Engineer: The target is a DNA-binding protein from an unclassified Cryobacterium.

Target sequence: MRTYNGPRALTPAEVAEKTGFAAQTLANWRGLGKGPAFYKVGRLVRYDEVILDAWIAELRGGPTPKPHKNPTTPHN

Starting antibody Fv, numbered sequentially along each chain: VH: EVQLVESGGGLVQPGGSLRLSCAASGFPLELMYIHWVRQAPGKGLEWVAATLAYLGDTTYADSVKGRFTISADTSKNTAYLQMNSLRAEDTAVYYCARESPMFNNLLAYWGQGTLVTVSS VL: DIQMTQSPSSLSASVGDRVTITCRASQSIGDDLAWYQQKPGKAPKLLIYSASTLQSGVPSRFSGSRSGTDFTLTISSLQPEDFATYYCQQYRSGTTFGQGTKVEIK

The predicted pose of the binder on its target:
């Protein structure tokens, strides 16, 4: 039996599921220097879940976004 | 509610060392990018260094590489700037700042600054 | 490296004047430009990000605009509390500040 004790690395699709943002929005944000911090393993994009959770917490405590169906620009 | 407080500035001779602290409250410091920015008396702002301590993602301006080291102590929610081989041109007010959560490198929160004077 | 050329380095103005400050980026940065206000002895305060978006709590007399790599901060009617030094900052690639513009009482 193997156990992994490291932080959970999420794919963009998993982040989209967790946050409710569209995967395309997350991709656009990466190209624009926006959104949660990410890293790459080769060409693969990964998000650290601890960093993502901190980012989500900051959004809840920061400026309140207006409710809408699509997170859109100027920057989501 | 987000606060940053710098300390540790003072007078030091050329070639000396000094360690600055940036104590954070209202957020877990190691999980956000923390920047150091300095301002020489009567001059503009100069970016010095940044770190995301949890991931070990640390960068420095060319003017300070090899002389300055940024670190963090998560138990104290504090970042540090260790400054070695100090020169007269390092004389400045040193600010720590935290990024906006939405934009890389956008410095939304600033401390009050701490003065470092490098003089014989 | 992306360089920010800010002008003028200083200006004198009266309360009620329209004030315009410009920054030019050495290469394309899209809308990744911020404006800061700094008063003596204080840290910079973020006024505008994304070239034209006002930070929460910033008075509507402040505005920002972009034309290509040229960026403008405008104060539509200068108030006594607006005498300060203003900095632009690009955040597309790393962090680079303009050299600042001091706005003084005429």
């Amino acid at each position: 039996m193997r156990t992994y004790n490291g932080p959970r690395a999420l794919t963009p699709a998993e982040v989209a599921e967790k946050t409710g943002f569209a995967a395309q929005t997350l991709a656009n944000w990466r190209g624009l220097g926006k959104g949660p911090a990410f890293y790459k393993v080769g060409r693969l994009v990964r998000y650290d879940e601890v960093i993502l959770d901190a980012w989500i917490a900051e959004l809840r405590g920061g400026p309140t976004p207006k409710p809408h169906k699509n997170p859109t620009t100027p920057h989501n | 509610e987000v606060q940053l407080v710098e300390s540790g500035g003072g007078l030091v001779q050329p070639g000396g060392s000094l360690r600055l602290s940036c104590a954070a409250s209202g957020f877990p410091l190691e999980l956000m990018y923390i920047h150091w920015v300095r301002q020489a008396p009567g001059k503009g702002l100069e970016w010095v260094a940044a770190t995301l301590a949890y991931l070990g993602d640390t960068t420095y301006a060319d003017s300070v590489k090899g002389r300055f080291t940024i670190s963090a102590d998560t138990s104290k929610n504090t970042a540090y700037l260790q400054m070695n081989s100090l020169r007269a041109e390092d004389t400045a007010v040193y600010y720590c700042a935290r990024e906006s959560p939405m934009f890389n490198n956008l410095l939304a929160y600033w401390g009050q600054g701490t003065l470092v004077t490098v003089s014989s | 490296d992306i360089q920010m050329t800010q002008s003028p380095s200083s200006l004198s103005a009266s309360v009620g004047d329209r004030v315009t400050i410009t920054c030019r980026a050495s290469q394309s940065i899209g809308d990744d430009l911020a404006w800061y206000q700094q008063k003596p002895g204080k840290a910079p305060k973020l006024l505008i990000y994304s070239a034209s978006t006002l930070q929460s709590g910033v008075p509507s007399r402040f505005s920002g605009s972009r034309s290509g790599t040229d960026f403008t901060l405008t104060i539509s009617s200068l108030q006594p509390e607006d005498f300060a030094t203003y900095y632009c900052q690009q955040y597309r690639s790393g962090t680079t500040f303009g050299q600042g513009t001091k706005v003084e009482i005429k």

All structures and effects on binding here are computed predictions, not measurements.

The first design combines H:Pro101Val, H:Asn104Leu and H:Asn105Arg in the heavy chain's CDR-H3 loop. How does it fare?

Analyst: It comes out behind in the prediction. Neither it nor the starting antibody is placed reliably on the target, so contacts cannot explain why. The starting sequence remains the working design.

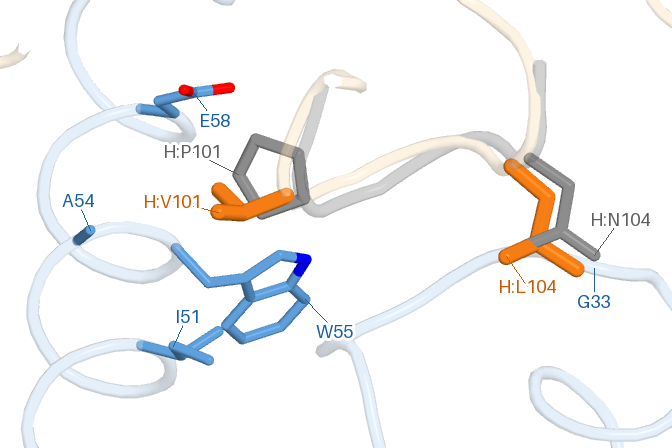
H:Pro101Val and H:Asn104Leu, with old side chains gray, new ones orange, and target residues, including Gly33, Trp55 and Glu58, blue. Only one of the repeated predictions is pictured each time, with dashes for its possible hydrogen bonds; the text goes by what most predictions agree on, which may be fewer bonds.

Engineer: What about H:Asp57Thr in CDR-H2, with H:Ser100His and H:Pro101Val in CDR-H3?

Analyst: Predicted binding is greatly improved, and this becomes the working design. A definite pose emerges, with H:Val101 lying against target Trp55 and Glu58 and making a backbone hydrogen bond to Trp55. H:Thr57 and H:His100 make no lasting target contact but might shape their loops, so no single change can take the credit.

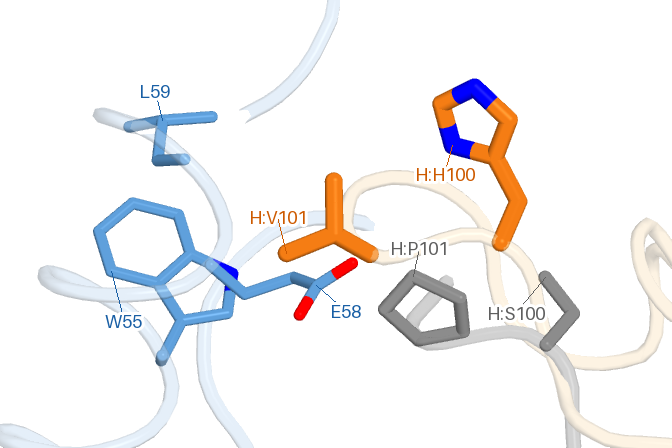
H:Pro101Val and H:Ser100His with target Trp55, Glu58 and Leu59.

Engineer: What does H:Tyr54Pro do in CDR-H2?

Analyst: It is predicted to diminish binding sharply. The tyrosine rests on target Asp48, Val50 and Ile51, whereas the proline design has no reliable pose. Proline restricts the backbone and lacks an amide hydrogen, so it may distort the loop.

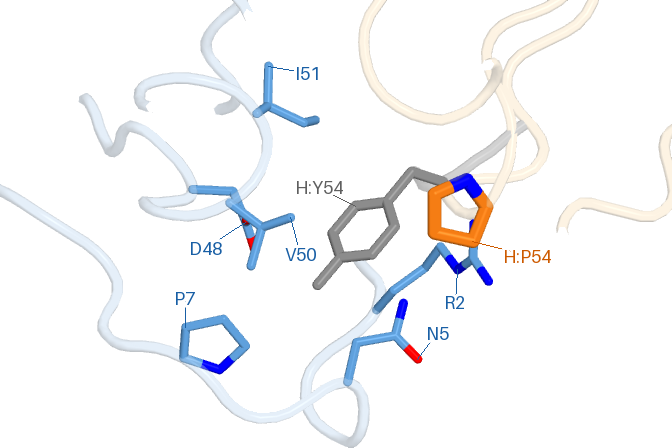
H:Tyr54Pro with target Asp48, Val50 and Ile51.

Engineer: And L:Asp31Gln, in the light chain's CDR-L1?

Analyst: Predicted binding is essentially unchanged. The aspartate touches target Asn70, while glutamine finds no steady partner and the pose shifts. That contact seems dispensable, and the working design stays as it is.

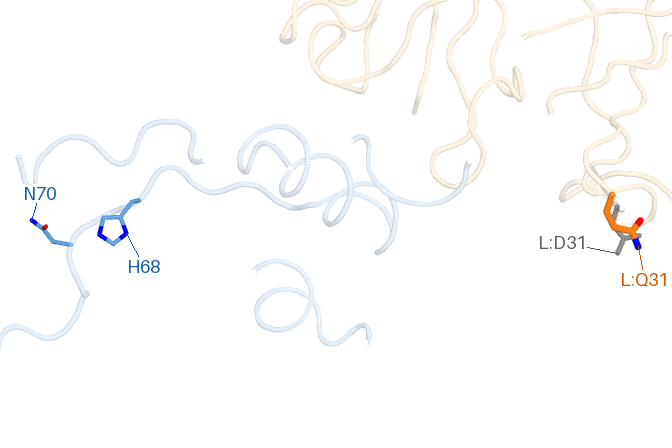
L:Asp31Gln with target His68 and Asn70.

Engineer: How does H:Met102Phe in CDR-H3 compare?

Analyst: It comes out about level in the prediction, so methionine stays. Both residues contact target Trp29 and Gly35 and form a backbone-to-backbone hydrogen bond with Gly35. In a shifted pose, phenylalanine trades target Pro65 for Lys34 and Trp55. Either hydrophobic side chain appears to suit this spot.

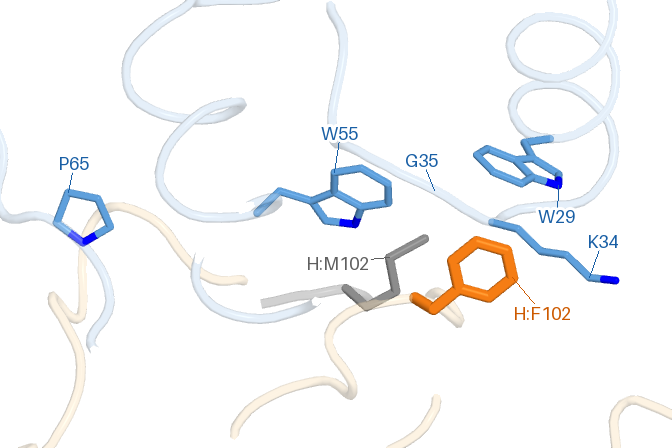
H:Met102Phe with target Trp29, Lys34, Gly35, Trp55 and Pro65.

Engineer: What happens with H:Leu55Pro in CDR-H2?

Analyst: This design is expected to be a much weaker binder. Leucine makes a hydrophobic contact with target Ile51, and with proline the antibody's placement becomes uncertain. Lost packing, a strained loop or both could be responsible.

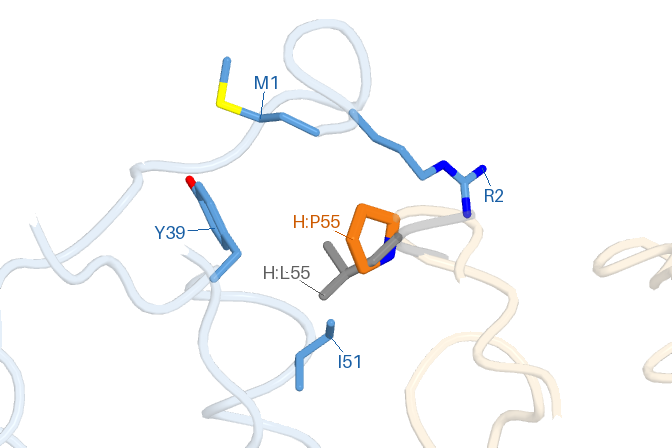
H:Leu55Pro with target Tyr39 and Ile51.

Engineer: And H:Arg98Asn, at the base of CDR-H3?

Analyst: Predicted binding is reduced. Arginine forms a salt bridge with target Glu58. The short, neutral asparagine holds no steady contact, and the antibody sits differently. Losing the charge pair is the likely cost, and arginine stays.

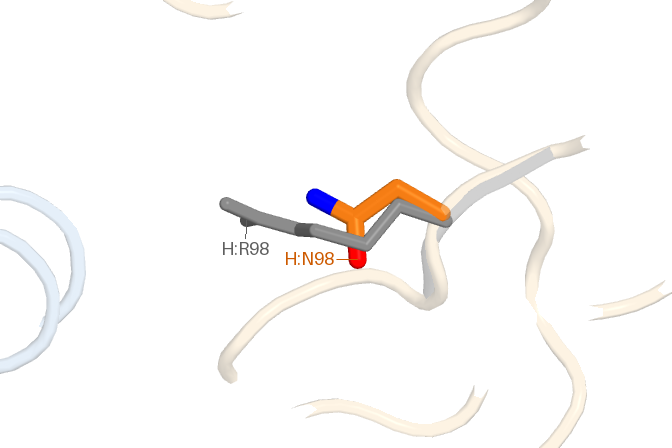
H:Arg98Asn, with no target residue near enough to draw.

Engineer: What about H:Asn105Arg in CDR-H3, this time alone?

Analyst: It is predicted to boost binding and joins the working design. Asparagine hydrogen-bonds to target His75, while arginine only grazes target Gly33 in a shifted pose, so the contacts don't explain the gain. This change was also in the first design, which shows how little a combined result says about each part.

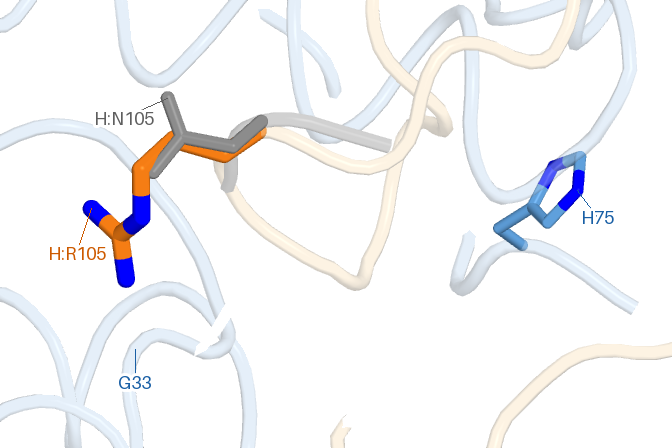
H:Asn105Arg with target Gly33 and His75.

Engineer: How do H:Leu52Asn and H:Tyr54Ser in CDR-H2 fare alongside H:Asn104Glu in CDR-H3?

Analyst: That design falls far behind in the prediction and has no dependable pose. Beforehand, H:Leu52 and H:Tyr54 both touch target Ile51, and H:Asn104 shares a backbone hydrogen bond with target Gly33. Small polar residues may cover Ile51 poorly, but the effects of the three changes cannot be separated.

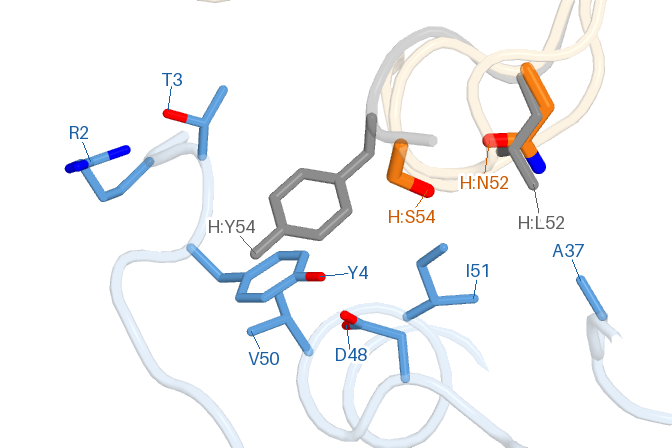
H:Tyr54Ser and H:Leu52Asn with target Ala37, Asp48, Val50 and Ile51.

Engineer: What if the only change is H:Leu52Val?

Analyst: Predicted binding is greatly reduced. Leucine sits against target Ile51, and the valine design cannot be placed with confidence. Valine is also hydrophobic, but it is shorter and branches nearer the backbone, which suggests that reach and shape matter here.

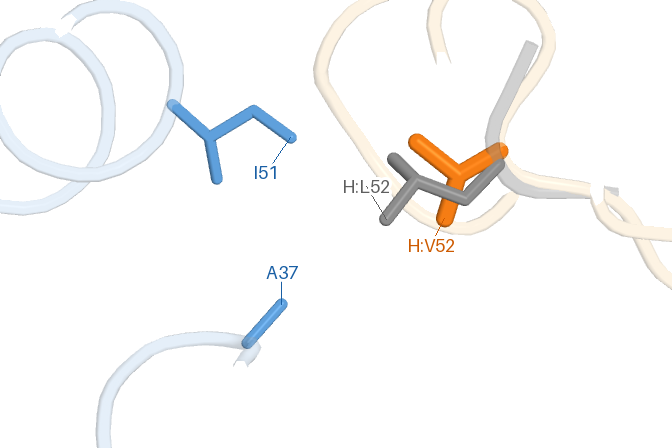
H:Leu52Val with target Ala37 and Ile51.

Engineer: And H:Leu55Phe, in the same loop?

Analyst: It is expected to be a weaker binder. Like leucine, phenylalanine contacts target Asp48 and Ile51, and H:Tyr54 even gains a hydrogen bond to Asp48 as the pose shifts. The contacts don't account for the loss, though the rigid ring may fit less well. Leucine stays.

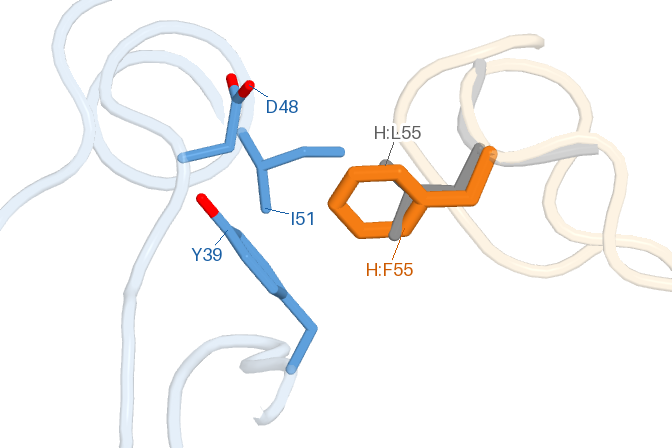
H:Leu55Phe with target Tyr39, Asp48 and Ile51.

Engineer: What does H:Pro28Lys do in CDR-H1?

Analyst: It leaves predicted binding about the same and is not carried forward. Proline just brushes target Ala54, and lysine has no consistent partner. The pose shifts and H:Val2 meets target Pro63, with no evident net benefit.

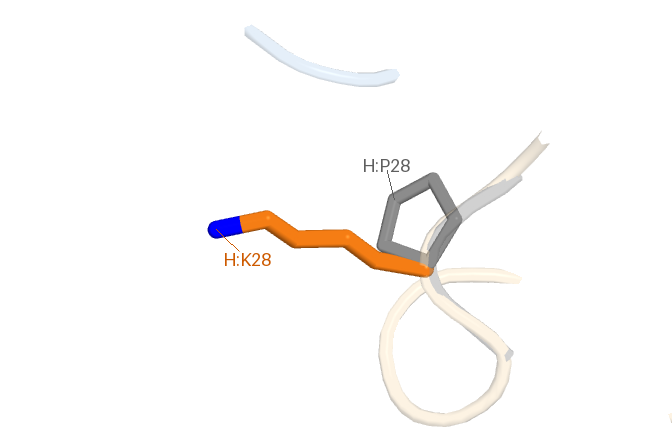
H:Pro28Lys, with no target residue within drawing range.

Engineer: How does H:Tyr54Pro fare now that the working design carries H:Arg105?

Analyst: Again it comes out far behind in the prediction. Tyrosine's packing against target Asp48, Val50 and Ile51 gives way to an uncertain pose. The repeat supports the idea that this loop tolerates proline poorly.

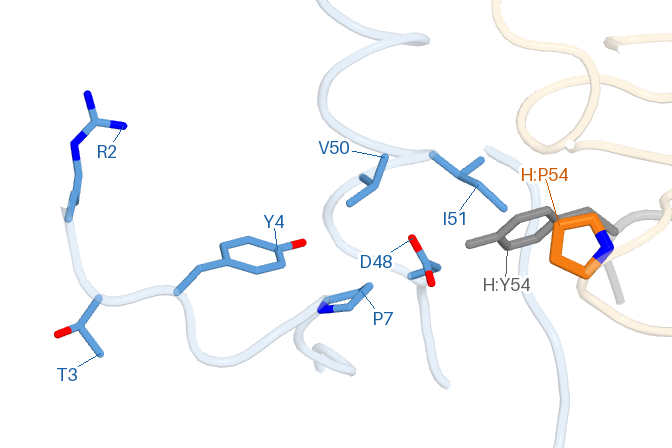
H:Tyr54Pro with target Pro7, Asp48, Val50 and Ile51.

Engineer: And H:Tyr54Asn at that position?

Analyst: Predicted binding is roughly unchanged, so tyrosine stays. Asparagine keeps the contact with target Ile51 but loses Asp48 and Val50, while H:Leu55 picks up target Tyr39, perhaps compensating. The aromatic ring thus seems optional, which points to the backbone as proline's problem.

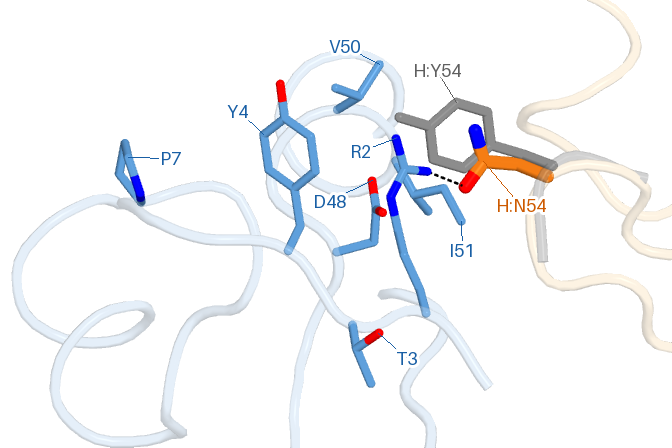
H:Tyr54Asn with target Asp48, Val50 and Ile51.

Engineer: What about its neighbour, with H:Leu55Asp?

Analyst: That is predicted to diminish binding severely. Leucine lies against target Asp48 and Ile51, and no convincing pose remains with aspartate. A carboxylate would probably repel Asp48 and be a poor partner for the nonpolar Ile51.

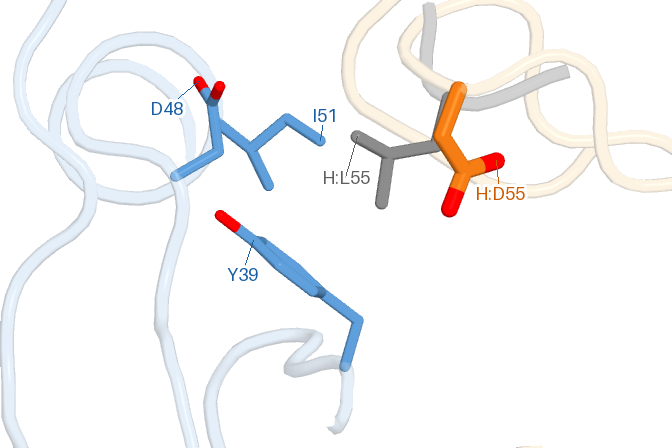
H:Leu55Asp with target Tyr39, Asp48 and Ile51.

Engineer: How does H:Tyr54Arg compare?

Analyst: It comes out ahead in the prediction and becomes the working design. Arginine preserves tyrosine's contacts with target Asp48, Val50 and Ile51 and adds a salt bridge to Asp48. The pose shifts, and H:Leu55 gains target Tyr39. Arginine plausibly suits this mixed patch because its hydrocarbon stem can pack while its positive tip pairs with the acid.

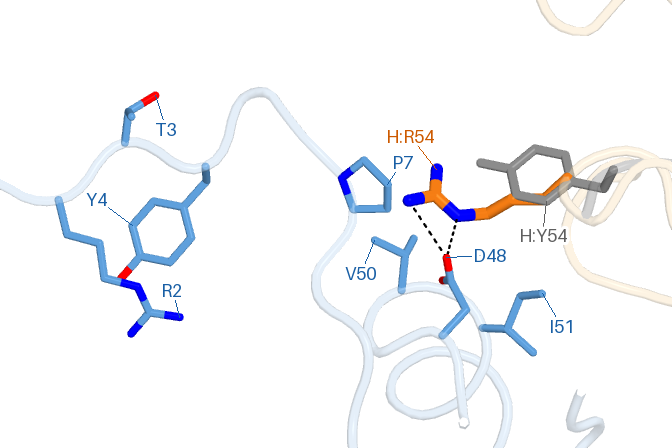
H:Tyr54Arg with target Asp48, Val50 and Ile51.

Engineer: And H:Met32Trp in CDR-H1?

Analyst: This design is expected to be a stronger binder, and the change is kept. Methionine contacts only target Glu58, whereas tryptophan spans Ala54, Trp55 and Glu58. Its broad ring likely covers that face of the target helix more fully.

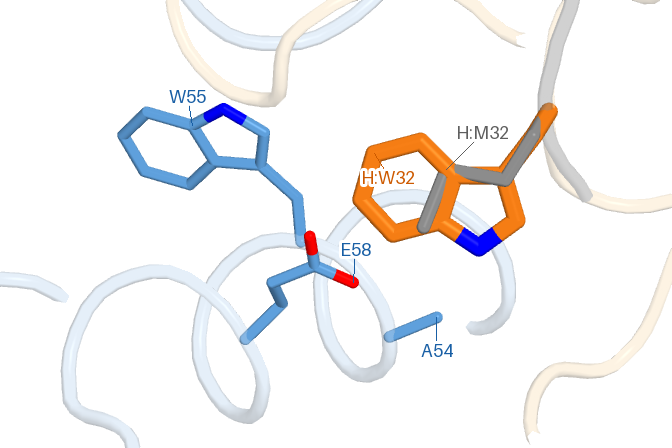
H:Met32Trp with target Ala54, Trp55 and Glu58.

Engineer: Which design is best overall?

Analyst: That last one, which carries H:Met32Trp, H:Tyr54Arg, H:Asp57Thr, H:Ser100His, H:Pro101Val and H:Asn105Arg. Its interface is modelled with confidence, and its predicted binding is far stronger than the starting antibody's.

Final sequence: VH: EVQLVESGGGLVQPGGSLRLSCAASGFPLELWYIHWVRQAPGKGLEWVAATLARLGTTTYADSVKGRFTISADTSKNTAYLQMNSLRAEDTAVYYCAREHVMFNRLLAYWGQGTLVTVSS VL: DIQMTQSPSSLSASVGDRVTITCRASQSIGDDLAWYQQKPGKAPKLLIYSASTLQSGVPSRFSGSRSGTDFTLTISSLQPEDFATYYCQQYRSGTTFGQGTKVEIK

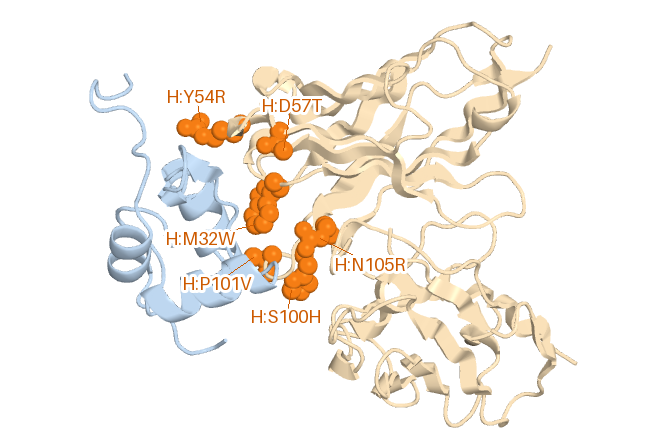
The whole final complex, with the target pale blue, the binder pale orange, and side chains that differ from the start as orange spheres.

Engineer: What does this target want from a binder?

Analyst: The predictions favor heavy-chain loops that cover the target's helical surface from Val50 to Leu59 with hydrophobic side chains. H:Leu31, H:Leu52 and H:Leu55 gather around target Ile51, while the large aromatic H:Trp32 and the compact H:Val101 meet target Trp55. Positive charges flank this patch, with H:Arg54 pairing with target Asp48 and H:Arg98 with target Glu58, which also hydrogen-bonds to H:Tyr109.

CDR-H3 also holds the target's Gly33 to Gly35 loop through backbone hydrogen bonds from H:Met102 and H:Asn104, with H:Phe103 against target Lys34. Methionine and phenylalanine serve about equally at H:102.

The predictions argue against proline at H:54 or H:55, aspartate or phenylalanine at H:55, shortening H:Leu52 to valine, and giving up the salt bridge at H:98. Around target Ile51, they favor leucine's particular shape over the other hydrophobic residues tried in its place.